Q: How does this 86-residue minibinder sit on its target, a 4Fe-4S ferredoxin-type domain-containing protein from Burkholderiales?

Target: MTTTAPKALPTIDPQRCTGCGWCIAVCPPHVLSLQLLGAGPWGPKCSTLHDAPGCTGCALCAMRCPFDAIRMVRTVAGDAHEAITPQADGDA

Starting design: SPELAERINLKVMAEMRDETEELAASIKRAPKEHKDKILVMFRKMKADIEKMADEGKSEEEIRAKVIESFRKIKAVNDAWVAQQPP

Folding the sequences together gives this model.
């Protein structure tokens, strides 16, 4: 049993996401939700992939985001590139 | 509650789908400087409506603020587009 198909999952850049909700509205399986960036009960929210197994990899969220906050990153079982939690990008 | 403001914002965007999709596409193809300007305006709107929800403003009041803010953002973007070469 494997989900090794090289589908892409959305990765959201919190420095660009406004919490506008365009990606949530367009997501057919509804796997994105707004989550608080900080630990407090208020503050800026960011779109978050809360149900990665439910994502189909359609990329509609990335295509709709006007601020380029979402990039599709391939997830490959056994590929250390995605299984490691390094910051893939520095502060840009 | 901040969840209320979020829900109202999403509902307004769905109700104004033609305008919001047109706006999103316009911002999407704009240079980063313009995208960043619009981004800041959206963050201000989100902060404003979340504060209203925390203060206990009615759903009608919050909805009106969302519509007003979106229209202001659209107007700024449209003015910028009108100044660009064809």
């Amino acid at each position: 049993m494997t989900t090794t198909a090289p589908k892409a999952l959305p990765t959201i850049d919190p420095q660009r996401c406004t919490g506008c909700g365009w990606c949530i509205a367009v997501c057919p399986p509804h796997v994105l939700s707004l989550q608080l960036l900080g630990a407090g009960p208020w503050g800026p929210k960011c779109s978050t992939l809360h149900d990665a197994p439910g994502c189909t990899g359609c990329a509609l969220c990335a295509m709709r985001c006007p601020f380029d906050a979402i990039r599709m990153v391939r997830t490959v079982a056994g590929d250390a590139h995605e299984a490691i939690t390094p910051q893939a990008d520095g502060d840009a | 509650s901040p969840e209320l403001a979020e829900r109202i914002n999403l509902k307004v965007m769905a109700e104004m789908r033609d305008e919001t999709e047109e706006l999103a596409a316009s911002i999407k193809r704009a240079p980063k400087e313009h995208k960043d300007k619009i981004l800041v305006m959206f963050r201000k709107m989100k902060a404003d409506i979340e504060k209203m929800a925390d203060e206990g403003k009615s759903e009608e009041e919050i909805r009106a603020k969302v519509i007003e803010s979106f229209r202001k953002i659209k107007a700024v973007n449209d003015a910028w587009v009108a100044q660009q070469p064809p």

A: Binder helices 1 and 2 gather nonpolar side chains around target W22, P66 and F67. Binder N9, R43 and K46 hydrogen-bond to the backbone of the target's P14–G21 loop, and salt bridges add to the interface. All structures and binding effects here are computed from models, not measured.

Q: What does I38→L + F42→I do?

A: Binder I38 rests on target F67, while F42 spans target T18, C20, W22 and F67. The mutant is predicted to bind more weakly and is set aside. It has no reliable modelled placement, so its contacts are unknown. Losing the broad aromatic ring may matter, but either mutation could be responsible.

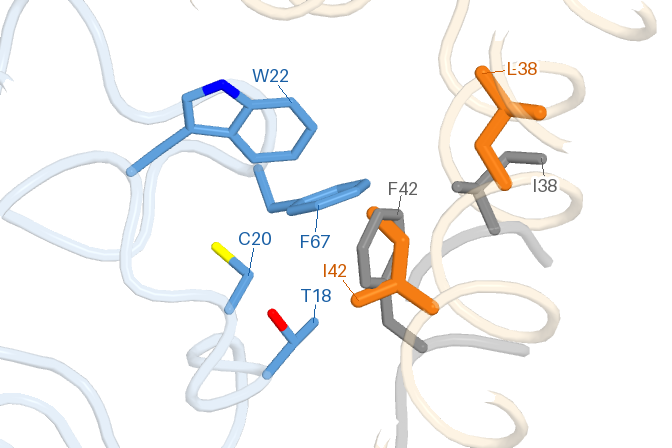
I38→L + F42→I beside target T18, C20, W22 and F67, with old side chains gray, new ones orange and target residues blue. The close-ups each come from a single predicted structure, whose polar contacts are dashed; the text counts only contacts that most of the models share.

Q: And E6→Q + A24→S?

A: Binder E6 touches target L34 and pairs with target K45; A24 lies against target W22 and P66. Predicted binding is weaker, so the starting design stays. Q6 loses the salt bridge, S24 trades target P66 for R64, and binder T20 loses its backbone hydrogen bond to target W22. Removing a charge pair or putting a hydroxyl in a nonpolar patch could each be costly.

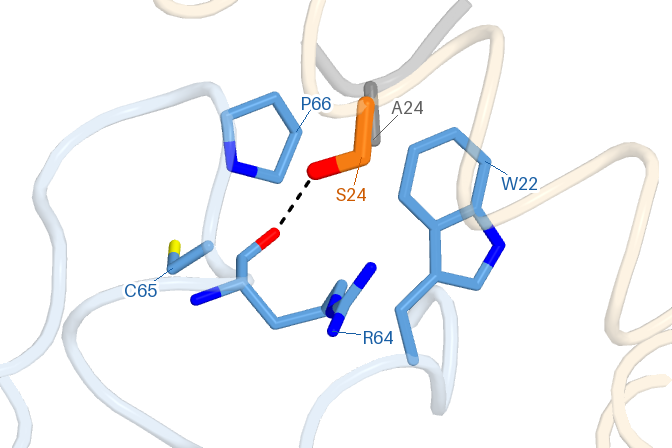
A24→S with target W22, R64, C65 and P66.

Q: What about K46→N + E50→D?

A: Binder K46 hydrogen-bonds to the backbone of target G19, and E50 only grazes target G43. This mutant is predicted to bind more tightly and becomes the working design. N46 bonds to the backbones of both target T18 and G19, while D50 replaces binder E6 as the partner of target K45. The amide, able to donate and accept hydrogen bonds, may suit this loop, though neither mutation is isolated.

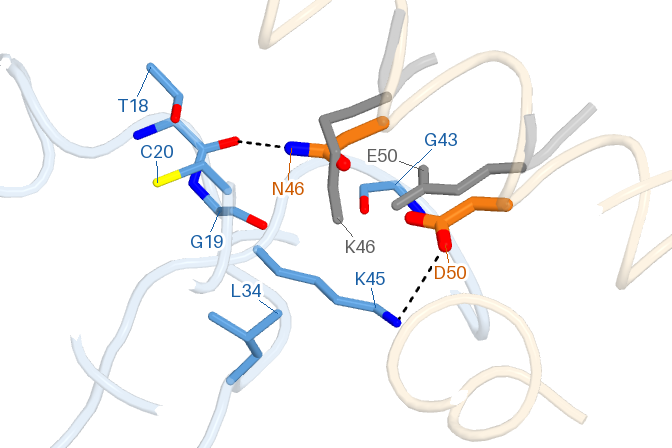
K46→N + E50→D near target T18, G19, G43 and K45.

Q: How does L39→K + F70→W fare?

A: Binder L39 contacts target R16, T18 and F67; F70, on helix 3, meets target W22. The prediction is tighter binding, and both mutations are kept. K39 retains target T18 and F67, and W70 stays on target W22, now joined by binder I27. Target R16 loses both a like-charge neighbor, binder K32, and a salt bridge to binder D36. Fuller packing around the target tryptophan may help, but the credit cannot be divided.

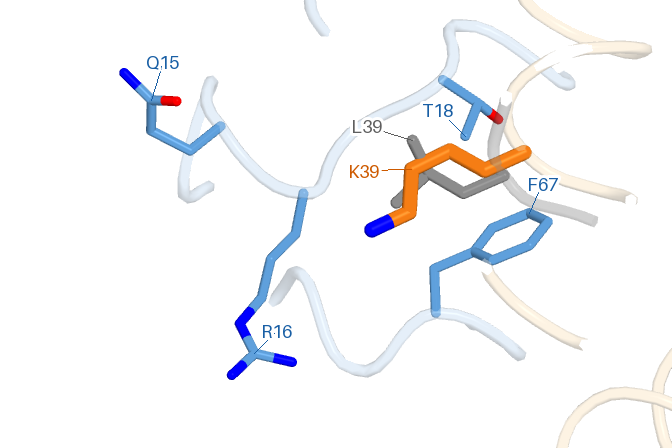
L39→K with target Q15, R16, T18 and F67.

Q: What happens with N9→R + R43→K?

A: Binder N9 bonds to the target backbone at C20, and R43 at Q15 and C17. The mutant is predicted to bind much more weakly and is dropped. R9 bonds to target G19 and C20, but K43 hardly reaches the loop. Lysine probably cannot reproduce arginine's fan of hydrogen bonds, although R9 may also contribute.

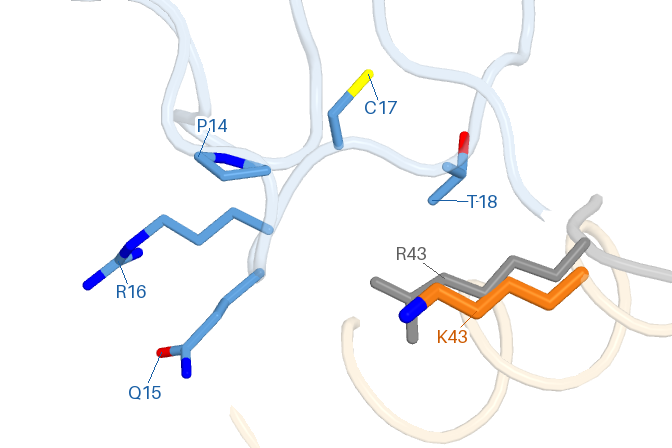
R43→K beside target P14 through T18.

Q: And P2→E + D54→E?

A: Binder P2, near the chain's start, skims target K45, and D54 on helix 2 skims target W42. Predicted binding is about the same, so the working design stands. E2 settles against target L36 and K45, while E54 brushes target P41. These peripheral contacts seem to add little.

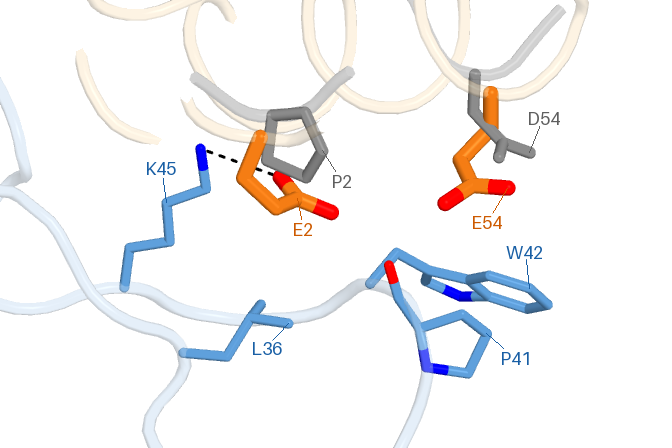
P2→E + D54→E with target L36, P41, W42 and K45.

Q: What does F42→Y + N46→M give?

A: Binder F42 covers target T18, C20, W22 and F67, and N46 bonds to target T18 and G19. Weaker binding is predicted, and neither mutation is kept. Y42 has the same neighbors, but M46 merely leans on target G19 and C20. The lost backbone bonds are a plausible cause; the tyrosine hydroxyl may also fit poorly.

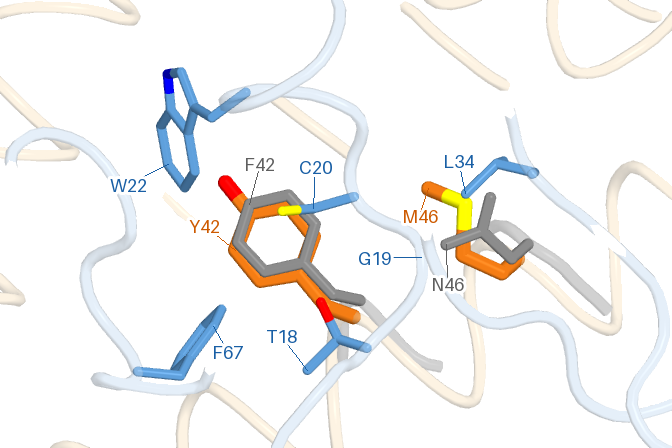
F42→Y + N46→M among target T18, G19, C20, W22 and F67.

Q: How about F42→K + R43→Q?

A: Binder F42 fills that same patch, beside R43 and its bonds to target Q15 and C17. This pair is predicted to bind far more weakly and is discarded. K42 gains a backbone bond to target G19 but leaves target W22 and F67, and Q43 scarcely touches the loop. Aromatic packing and hydrogen bonding are lost together, which likely explains the large drop.

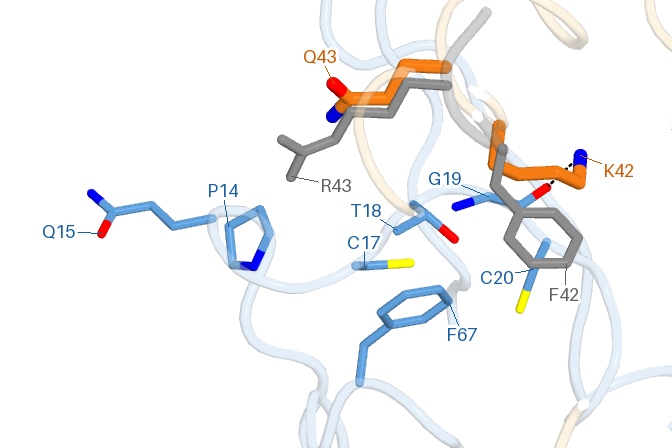
F42→K + R43→Q with target Q15, C17, T18, G19, C20 and F67.

Q: And E21→Y + I27→L, on helix 1?

A: Binder E21 forms a salt bridge with target R64; I27 nestles against target W22, P66 and F67. Modelled binding weakens, leaving the working design unchanged. Y21 lies against target R64 without the charge pairing, and L27 keeps the same partners. Either the missing charge or leucine's different branching could matter.

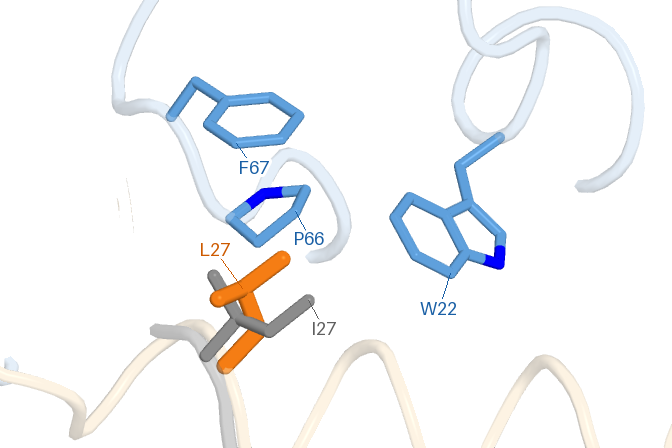
I27→L beside target W22, P66 and F67.

Q: What does A47→I do?

A: Binder A47, on helix 2, has no consistent target contact. The mutant is predicted to bind more tightly, and I47 joins the working design. It reaches target W42 and G43, and binder K51 also meets that tryptophan, although binder E21 loses its salt bridge. The larger nonpolar side chain probably covers surface that alanine cannot reach.

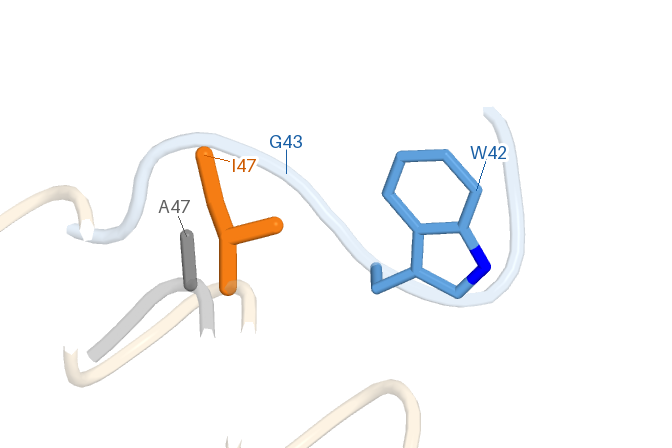
A47→I with target W42 and G43.

Q: And K57→A?

A: Binder K57 sits in a loop, without lasting contact with the target. The prediction is essentially unchanged, so lysine stays. A57 makes no steady contact either, which fits, and the return of binder E21's salt bridge brings no evident benefit.

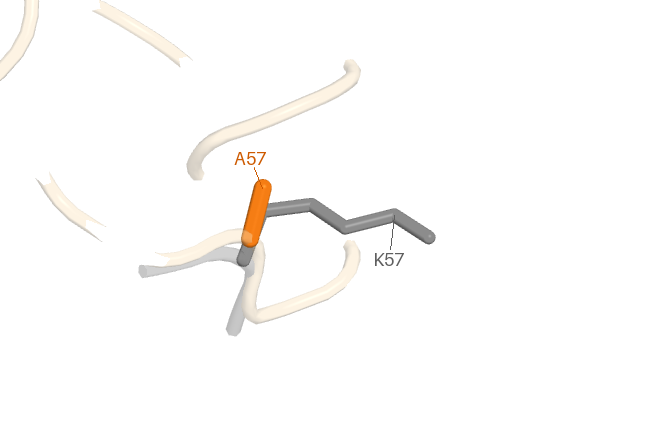
K57→A, with no target residue near enough to draw.

Q: What about E21→H?

A: In the working design, binder E21 only brushes target R64. The mutant is predicted to bind about as tightly and is not adopted. H21 hydrogen-bonds to that arginine, while binder D54 replaces I47 against target W42. A negative charge at position 21 appears dispensable here.

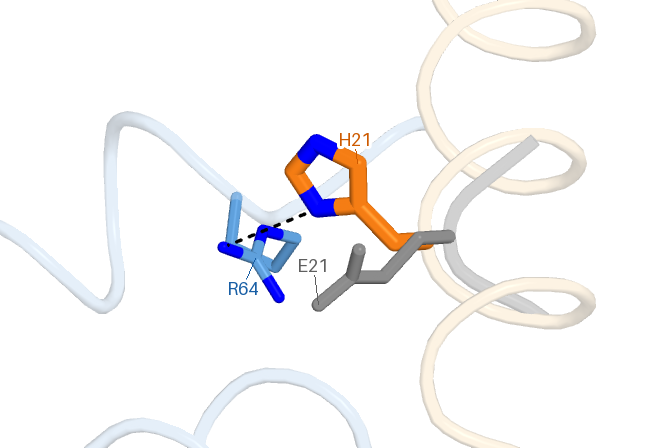
E21→H beside target R64.

Q: How does M13→F + R43→L turn out?

A: Binder M13, on helix 1, lies over target G21 and W22, while R43 bonds to target Q15 and C17. Much weaker binding is predicted, and the pair is dropped. F13 touches target W22 and A25; L43 touches target T18 and P44, but its side chain cannot hydrogen-bond. That again suggests arginine matters, though it is never replaced alone.

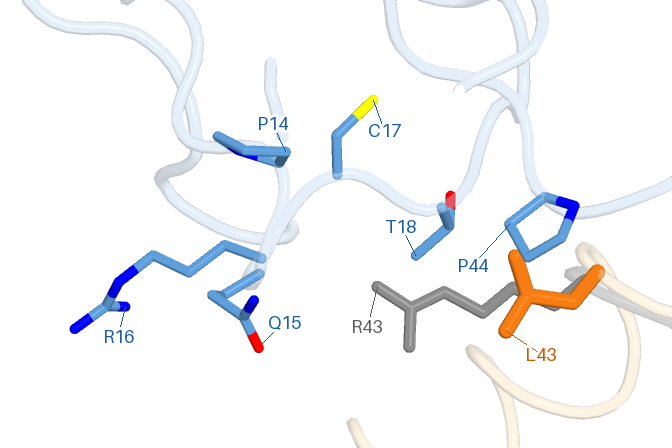
R43→L with target P14 through T18 and P44.

Q: And L10→R?

A: Binder L10, on helix 1, rests against target I24 and A25. Predicted binding hardly moves, so leucine remains. R10 keeps target A25, while contacts elsewhere are both gained and lost. Arginine's long nonpolar stem may partly stand in for leucine.

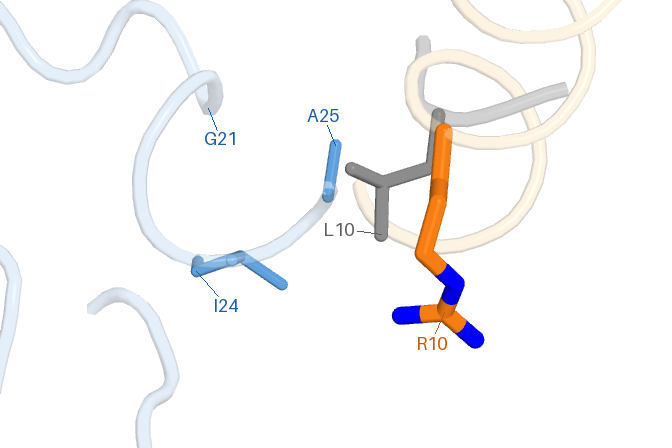
L10→R near target G21, I24 and A25.

Q: What comes of M13→L + L23→Y?

A: Both binder residues flank target W22, with M13 also on target G21. The mutant is predicted to bind far more weakly and is set aside. Those contacts persist, and L13 adds target A25, but binder T20 loses its backbone bond to target W22, and binder I47 and D50 leave target W42. The new shapes may shift how the binder sits, though neither mutation can be singled out.

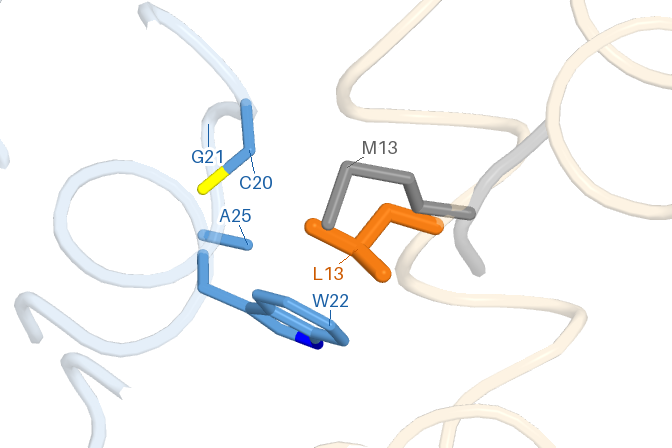
M13→L with target C20, G21, W22 and A25.

Q: What about P2→N?

A: Binder P2 makes only glancing contact with target K45. Tighter binding is predicted, so the mutation is kept. N2 touches just as lightly. Binder K35 gains target F67, but two hydrogen bonds to the target loop and binder I47's contact with target W42 disappear. The contacts do not explain this gain.

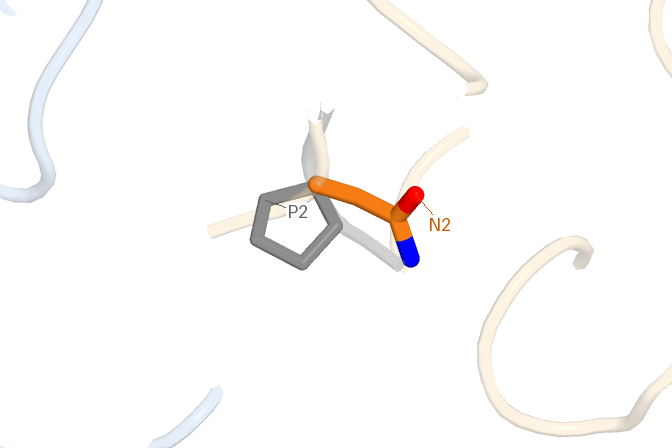
P2→N, with no target residue close enough to show.

Q: Which design comes out best overall?

A: The one carrying P2→N + L39→K + K46→N + A47→I + E50→D + F70→W. It is predicted to bind much more tightly than the start, with a confidently modelled interface.

Its sequence: SNELAERINLKVMAEMRDETEELAASIKRAPKEHKDKIKVMFRKMNIDIDKMADEGKSEEEIRAKVIESWRKIKAVNDAWVAQQPP

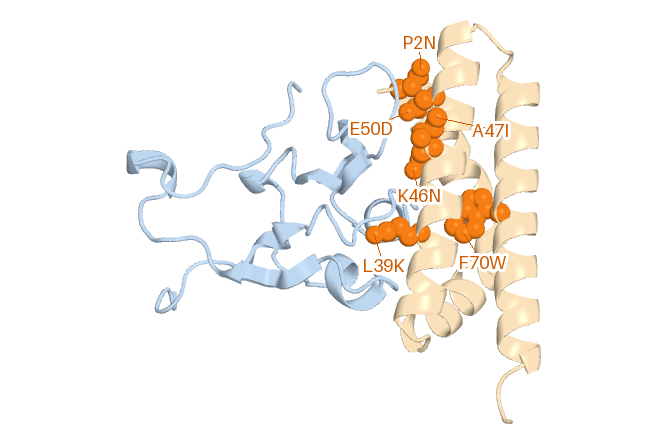
The whole final complex, with the target pale blue, the binder pale orange and side chains that differ from the start as orange spheres.

Q: So what does this target want from a binder?

A: The predictions favor a closely fitted nonpolar surface around target W22, P66 and F67: aromatic binder F42 and W70, with M13, L23, A24, I27 and I38. For the backbone of the target's P14–G21 loop, they favor hydrogen-bonding side chains, namely binder N9, R43 and N46. Further along helix 2, they favor nonpolar I47 against target G43 and acidic D50 near target K45, while binder K28 and K35 pair with target D68.

They argue against replacing binder M13, F42 or R43, even conservatively, though that evidence comes entirely from paired mutations. Binder positions 10, 21 and 57 look more tolerant, and an extra contact alone does not ensure tighter predicted binding.